The target is an antibiotic biosynthesis monooxygenase from Leptospira.

Target sequence: MSSLVKISVFEQHFIERNCHTRQGMEYLFNKGKENEKEMNSMEIAIVKLKAGVSDEIFLKEAKSVQIFLQNSPGYVSRKLFKSENGYWVDMVEWSSQENAFKAFENFSKDSANHKFEELLDVSSMQMYHSSEFWKFE

Starting binder sequence: MSRLKVEWSKSRLRSRFAKFLRFLDLLPGPEEIEELYREYLREQREIYARLGVDKEELKEVLEENKREIRRRMRELAR

The two are predicted to dock like this:
Amino acid sequence: MSSLVKISVFEQHFIERNCHTRQGMEYLFNKGKENEKEMNSMEIAIVKLKAGVSDEIFLKEAKSVQIFLQNSPGYVSRKLFKSENGYWVDMVEWSSQENAFKAFENFSKDSANHKFEELLDVSSMQMYHSSEFWKFE
Amino acid sequence: MSRLKVEWSKSRLRSRFAKFLRFLDLLPGPEEIEELYREYLREQREIYARLGVDKEELKEVLEENKREIRRRMRELAR
């Protein structure tokens, strides 16, 4: 199977004839950015909480962050899971990776969101930005 | 706080690099790959600079990406 980046036959032909030029190189770069804007993205954070942080306290701050997220452009949905081994999985879907980035940039500037971040043992964190490959109905 | 920004930035860099690699398959040689990689790096520098992340915190990911580019260029040159 080919790349997740969708390109038309015309675009492929243009790239093949022009990739050695500045114009062709700029086209390739911009096509990648355009694709990022058009594909749903899942942000997945797998993390432990700092010692002494209760589930109740964490959920309270996660709900506070929800207000910020649901008002951010491109927000689609969120699910929060707690695994049997004590890790939390916070999954946030965005209409594009670009919107996910813009939301995180604004998130990091908002002091109200810092309480949520302070509860995390970030050294335990695994984070993924995944593009939607296929959607089952 | 800066630690979360670092982890987020690493994840973003890896995700964008994976997409960038797809376009490298369309390029005819190492010179074109090198030029496109420099543009990618310029964009990435903007991303982590806007978050206030020190580039030294991202050095491992940036070096991983650079090694993969060099590997790809060597494969194209045979």

Every structure and binding effect described here is computed, not measured.

Trial 1. With arginine in place of the binder's Trp8, tyrosine in place of Glu32 and serine in place of Glu43, is the prediction a gain, a loss or a wash?

Result: A large loss, with no reliable pose. In helix 1, Trp8 lies against the target's Phe101, Phe104, Met127 and His129, a largely nonpolar patch that probably suits arginine poorly. In helix 2, Glu32 touches the target's His20 and Met25, and Glu43 forms a salt bridge with the target's Lys33 that serine cannot make. Any of the mutations could be responsible.

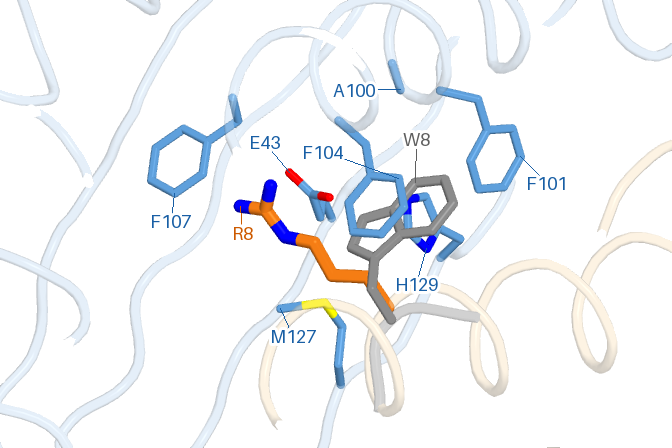
Arginine (orange) in place of Trp8 (gray), with target residues including Phe101, Phe104 and His129 in blue. Dashes in these pictures mark polar contacts in a single prediction; the text goes by what most predictions agree on, which may be fewer bonds.

Trial 2. Would a variant with methionine in place of Leu4, tyrosine in place of Phe23 and phenylalanine in place of Leu26 be expected to outcompete the running best?

Result: Yes, plausibly, and it becomes the running best. The binder shifts. Met4, in helix 1, trades the target's Phe104 for Phe107. Residue 23 leaves the target's Val5 and Leu28 for Phe29, Gly32 and Lys33, and now hydrogen-bonds to Glu36 and the Lys33 backbone. Loop residue 26 moves from the target's Ile15 to Met25, Leu28 and Phe29. Added packing and hydrogen bonding may both help, but no mutation is tested alone.

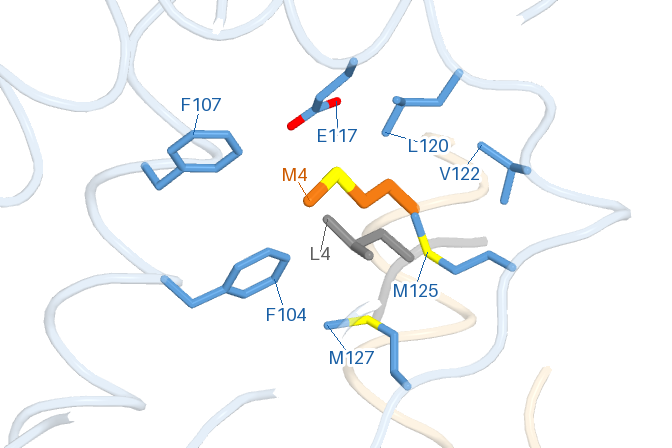
Methionine in place of Leu4, near the target's Phe107, Glu117 and Met125.

Trial 3. In the model, will isoleucine in place of Lys5 and serine in place of Pro28 let the binder engage the target more strongly?

Result: No, far less strongly, and its placement becomes uncertain. Lys5 rests on the target's Phe104, while Pro28 only grazes the target's Glu11 and Ile15. Losing proline may loosen the binder's loop, but these modest contacts do not explain the drop.

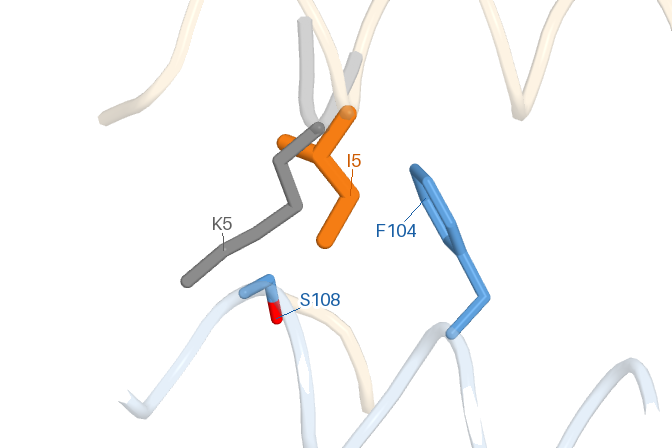
Isoleucine in place of Lys5, near the target's Phe104 and Ser108.

Trial 4. Is aspartate in place of Glu39 a predicted gain, loss or wash?

Result: A loss. This helix 2 residue goes from brushing the target's Lys33 to forming a salt bridge with it. However, the binder shifts and its Phe26 leaves the target's Leu28, which may cost more than the charge pair returns.

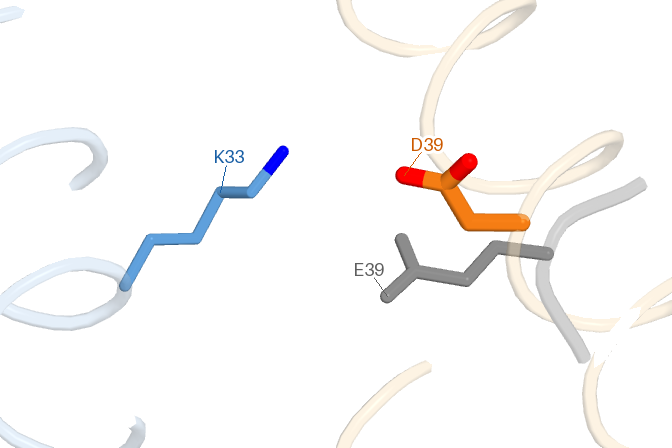
Aspartate in place of Glu39, beside the target's Lys33.

Trial 5. Would leucine in place of Glu46 be expected to outcompete the running best?

Result: No, plausibly it would lose. The mutation removes a helix 2 negative charge near the target's Glu98, but leucine finds no lasting partner. As the binder moves, it gains some packing elsewhere, yet its Tyr23 loses a hydrogen bond, its Phe26 leaves the target's Met25, and its Arg50 stops pairing with the target's Glu98. These losses may outweigh any relief from repulsion.

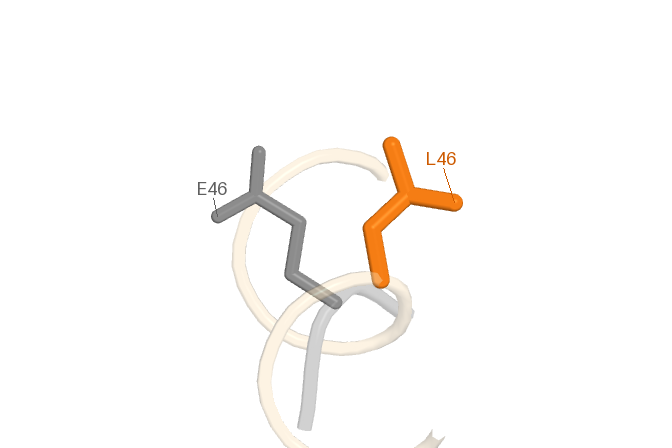
Leucine in place of Glu46, with the old binder laid onto the new pose and no target residue close enough to draw.

Trial 6. Will arginine in place of Glu39 strengthen predicted binding?

Result: No, it weakens it. Instead of skimming the target's Lys33, the side chain pairs with Glu26 and lies on Phe29. The binder shifts, and despite gains elsewhere, its Trp8, Arg12 and Ser15 lose contacts with the target's Glu43, Phe101 and His129, respectively. Again, a new salt bridge appears not to repay the disturbance.

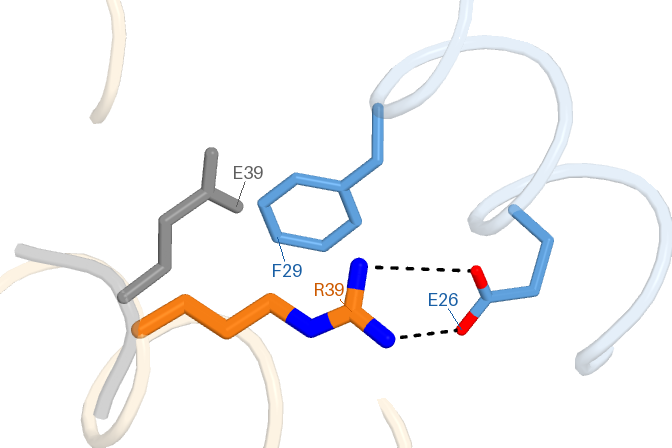
Arginine in place of Glu39, near the target's Glu26 and Phe29, with the old binder laid onto the new pose.

Trial 7. Do threonine in place of Arg12, isoleucine in place of Leu36 and leucine in place of Ile47 add up to a predicted gain, loss or wash?

Result: A large loss, with no convincing docking. Arg12, in helix 1, lies on the target's Phe101, which Ile47 just reaches from helix 2. Leu36 meets the target's Phe29. Threonine may be too short to cover Phe101, and it and isoleucine both favor helices less than the residues they replace, but the effects cannot be separated.

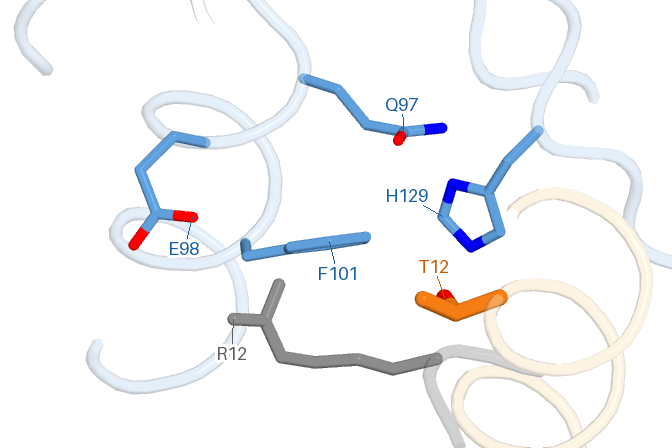
Threonine in place of Arg12, near the target's Phe101 and His129.

Trial 8. Would arginine in place of Trp8 with tyrosine in place of Ile33 be expected to beat the running best?

Result: No, it would plausibly lose by a wide margin, and the model cannot place it with confidence. Trp8's broad contact with the target's aromatic patch is at stake again, as is Ile33's contact from helix 2 with the target's Glu11. Two collapses sharing Arg8 suggest that the tryptophan matters, though neither isolates it.

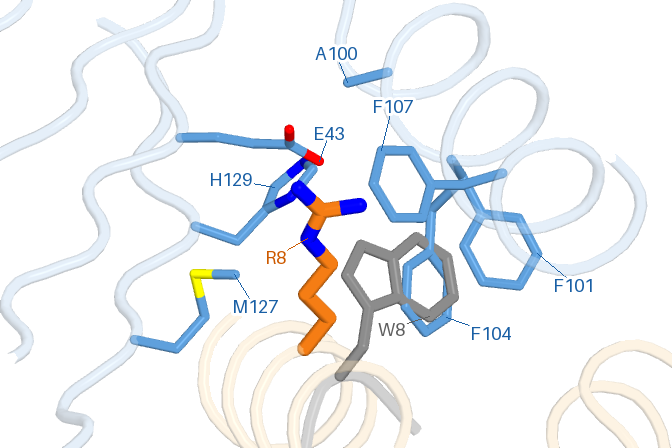
Arginine in place of Trp8, near the target's Phe101, Phe104, Met127 and His129.

Trial 9. Will tyrosine in place of Arg12 and lysine in place of Ile47 make the modelled binder engage more strongly?

Result: Yes, and both are carried forward. Tyr12 keeps the contact with the target's Phe101 and adds His129. Lys47 lies along that same phenylalanine and forms a salt bridge with the target's Glu98. The pose shifts, and the binder's Ser15 gains a hydrogen bond to the target's Gln97, while its Ser11 and Tyr23 lose some contacts. Aromatic packing and charge pairing may each contribute.

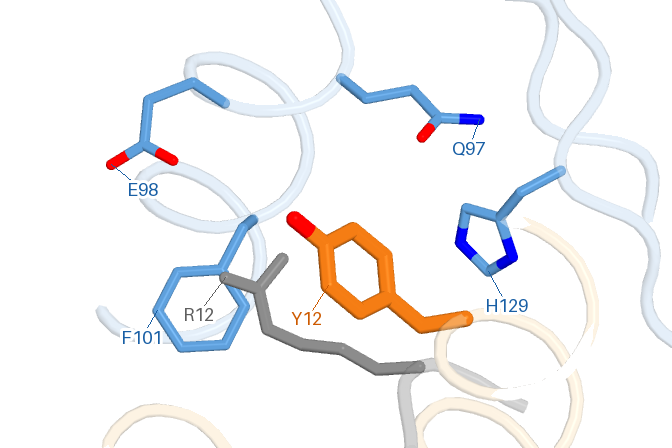
Tyrosine in place of Arg12, near the target's Gln97, Phe101 and His129.

Trial 10. Is serine in place of Tyr12 a predicted gain, loss or wash?

Result: A large loss, leaving no dependable pose. Serine retains a hydroxyl but has no ring to cover the target's Phe101 and His129. This single mutation suggests that position 12 needs bulk, consistent with the earlier threonine variant.

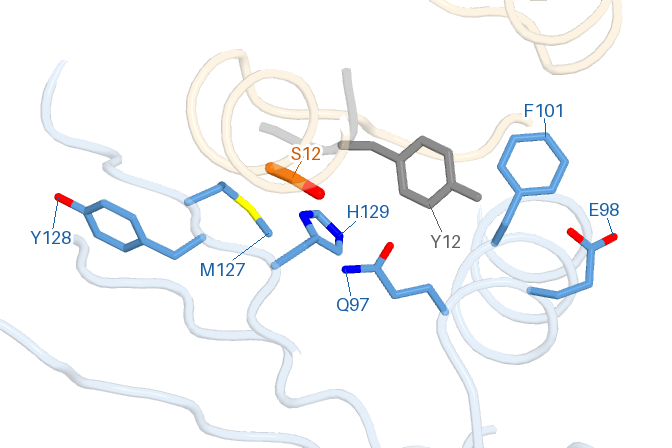
Serine in place of Tyr12, near the target's Phe101 and His129, with the variant laid onto the earlier design's pose.

Trial 11. Would glycine in place of Phe26, isoleucine in place of Lys47 and phenylalanine in place of Lys55 be expected to outcompete the running best?

Result: Plausibly not; they look evenly matched, and the running best stays. Glycine gives up Phe26's contacts, by now with the target's Ile7 and Ile15. Ile47 still touches the target's Phe101 but cannot pair with Glu98. Position 55, in helix 3, has no stable partner either way. New contacts from the binder's Lys19 and Leu27 may compensate, and neither Phe26 nor Lys47 looks indispensable.

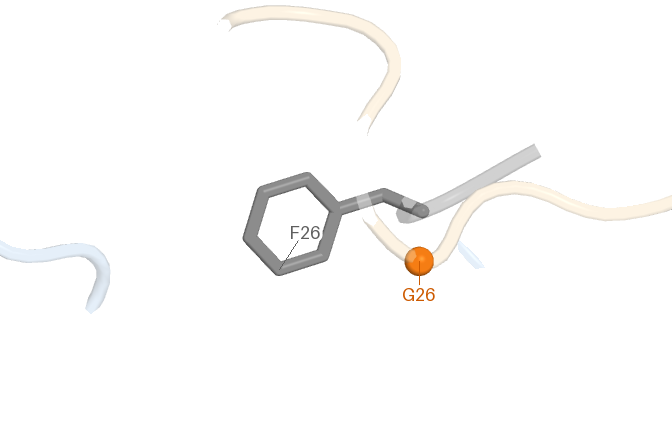
Glycine in place of Phe26, with the old binder laid onto the new pose and no target residue within drawing range.

Trial 12. Will asparagine in place of Lys5, alanine in place of Arg16 and isoleucine in place of Leu36 strengthen predicted binding?

Result: No, it is about as strong, so none is kept. Asn5 still meets the target's Phe104. In helix 1, Ala16 forfeits arginine's salt bridge to the target's Glu36 and hydrogen bond to Gln97. Ile36 loses the target's Met25 and scarcely reaches Phe29. These contacts may be dispensable, or offset by the binder's Tyr48 settling against the target's Phe101.

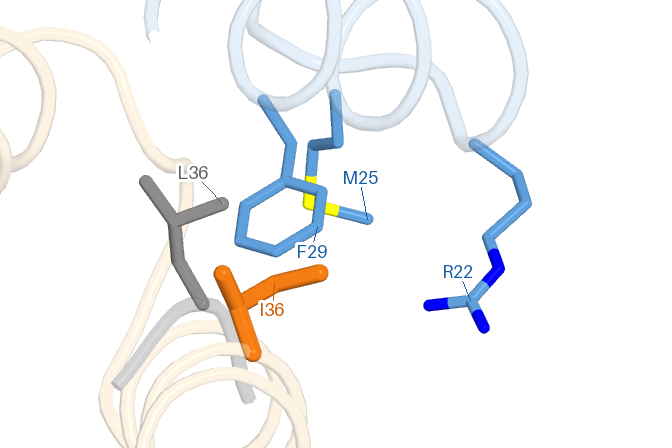
Isoleucine in place of Leu36, near the target's Arg22, Met25 and Phe29.

Trial 13. Is phenylalanine in place of Tyr40 a predicted gain, loss or wash?

Result: A gain, and the new running best. Tyr40, in helix 2, only grazes the target's Phe29, and without the hydroxyl it has no persistent target contact, so the benefit is probably indirect. The binder's Phe20 now meets the target's Phe29, and its Lys19 hydrogen-bonds to the target's Gln97 and Ser131, although its Trp8 loses a hydrogen bond to the target's His129.

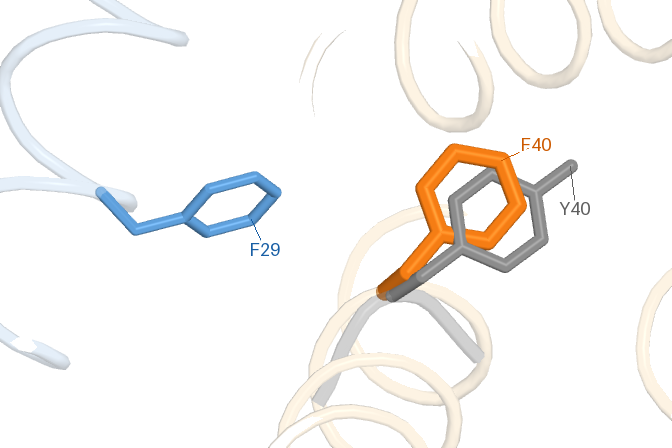
Phenylalanine in place of Tyr40, near the target's Phe29.

Trial 14. Would aspartate in place of Glu7, asparagine in place of Leu27 and arginine in place of Glu43 be expected to beat the running best?

Result: No, it would plausibly lose badly, and no trustworthy pose emerges. Glu7, in helix 1, lightly touches the target's Val122, Met125 and Met127, and loop residue Leu27 skims the target's Phe29. The binder's Glu43 pairs with the target's Lys33, so arginine would turn attraction into repulsion. That is a likely cause, though not tested alone.

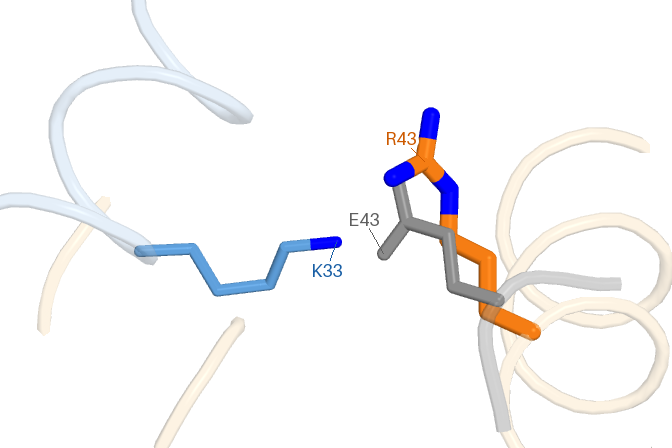
Arginine in place of Glu43, near the target's Lys33, with the variant laid onto the earlier design's pose.

Trial 15. In the model, will histidine in place of Tyr12 let the binder engage more strongly?

Result: No, less strongly. Histidine preserves the hydrogen bonds and the packing with the target's Phe101 and His129, but no longer packs against Gln97. Elsewhere, the binder's Met1 and Arg16 gain contacts while its Lys19, Arg22 and Arg50 lose some. The smaller ring probably fills the site less well than tyrosine, though better than serine.

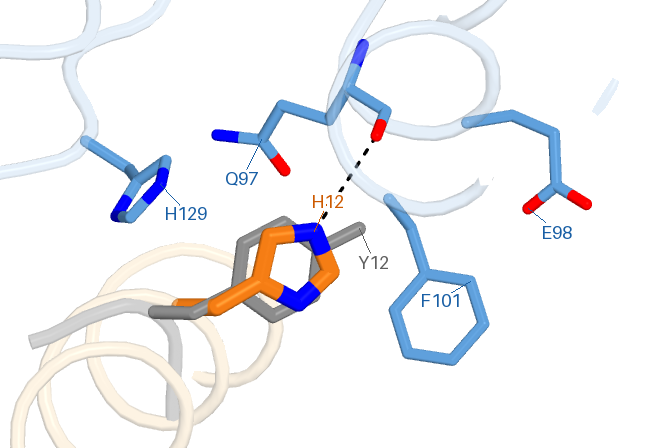
Histidine in place of Tyr12, near the target's Gln97, Phe101 and His129.

Trial 16. Is glutamine in place of Arg16 a predicted gain, loss or wash?

Result: A gain, and it is carried forward. Both side chains hydrogen-bond to the target's Gln97, so a positive charge seems unnecessary here. The only other change is that the binder's Lys5 leaves the target's Ser108, and the contacts do not explain the improvement.

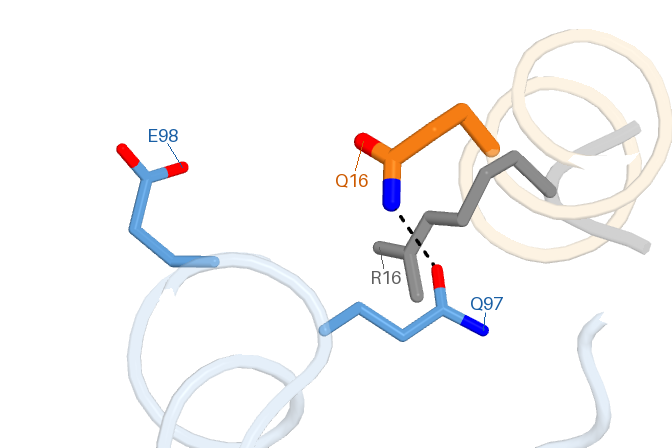
Glutamine in place of Arg16, near the target's Gln97 and Glu98.

Trial 17. Would aspartate in place of Glu39 now be expected to outcompete the running best?

Result: Plausibly not; they look about level, and the running best stays. Neither side chain holds a target contact, and the binder's Met4 slips off the target's Met125. The same mutation hurt in trial 4, so its effect seems to depend on the surrounding sequence and pose.

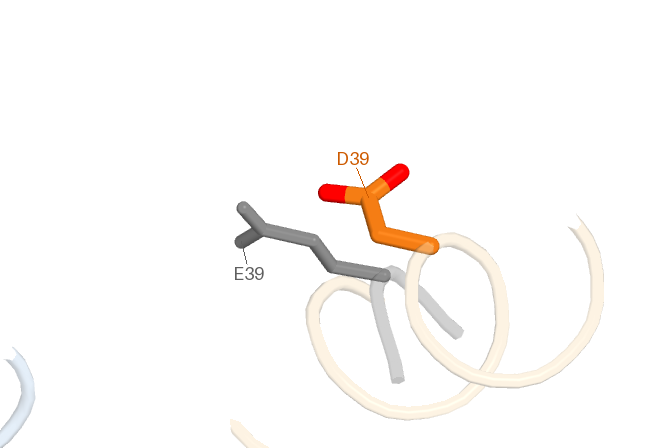
Aspartate in place of Glu39, with no target residue near enough to draw.

The overall best comes from trial 16 and carries Met4, Tyr12, Gln16, Tyr23, Phe26, Phe40 and Lys47. It is predicted to bind far better than the starting design, with a confidently modelled interface.

Final binder sequence: MSRMKVEWSKSYLRSQFAKFLRYLDFLPGPEEIEELYREFLREQREKYARLGVDKEELKEVLEENKREIRRRMRELAR

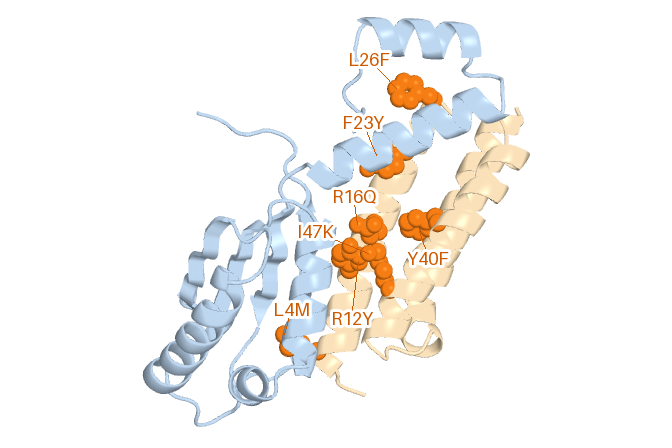
The final complex, with the target in pale blue, the binder in pale orange and side chains that differ from the start as orange spheres.

The predictions favor a binder that covers the target's Phe101, Phe104, Met127 and His129 with large aromatic side chains: tryptophan at position 8 and tyrosine at 12, flanked by Met4 and Leu51. Small or neutral polar residues at binder positions 11, 15 and 16 supply hydrogen bonds to the target's His129 and Gln97. A second patch, around the target's Leu28 and Phe29, takes the rings of the binder's Phe20, Tyr23 and Phe26, while phenylalanine at 40 seems to help indirectly. At the edges, the favored design matches charges, pairing its Glu43, Lys47, Arg50 and Arg22 with the target's Lys33, Glu98, Glu105 and Glu36, respectively.

The predictions argue against a small side chain at binder position 12 and, less directly, against arginine at 8 or loss of the acid at 43. They also disfavor leucine at 46 and new salt bridges from 39, which come with a shifted pose and the loss of established contacts.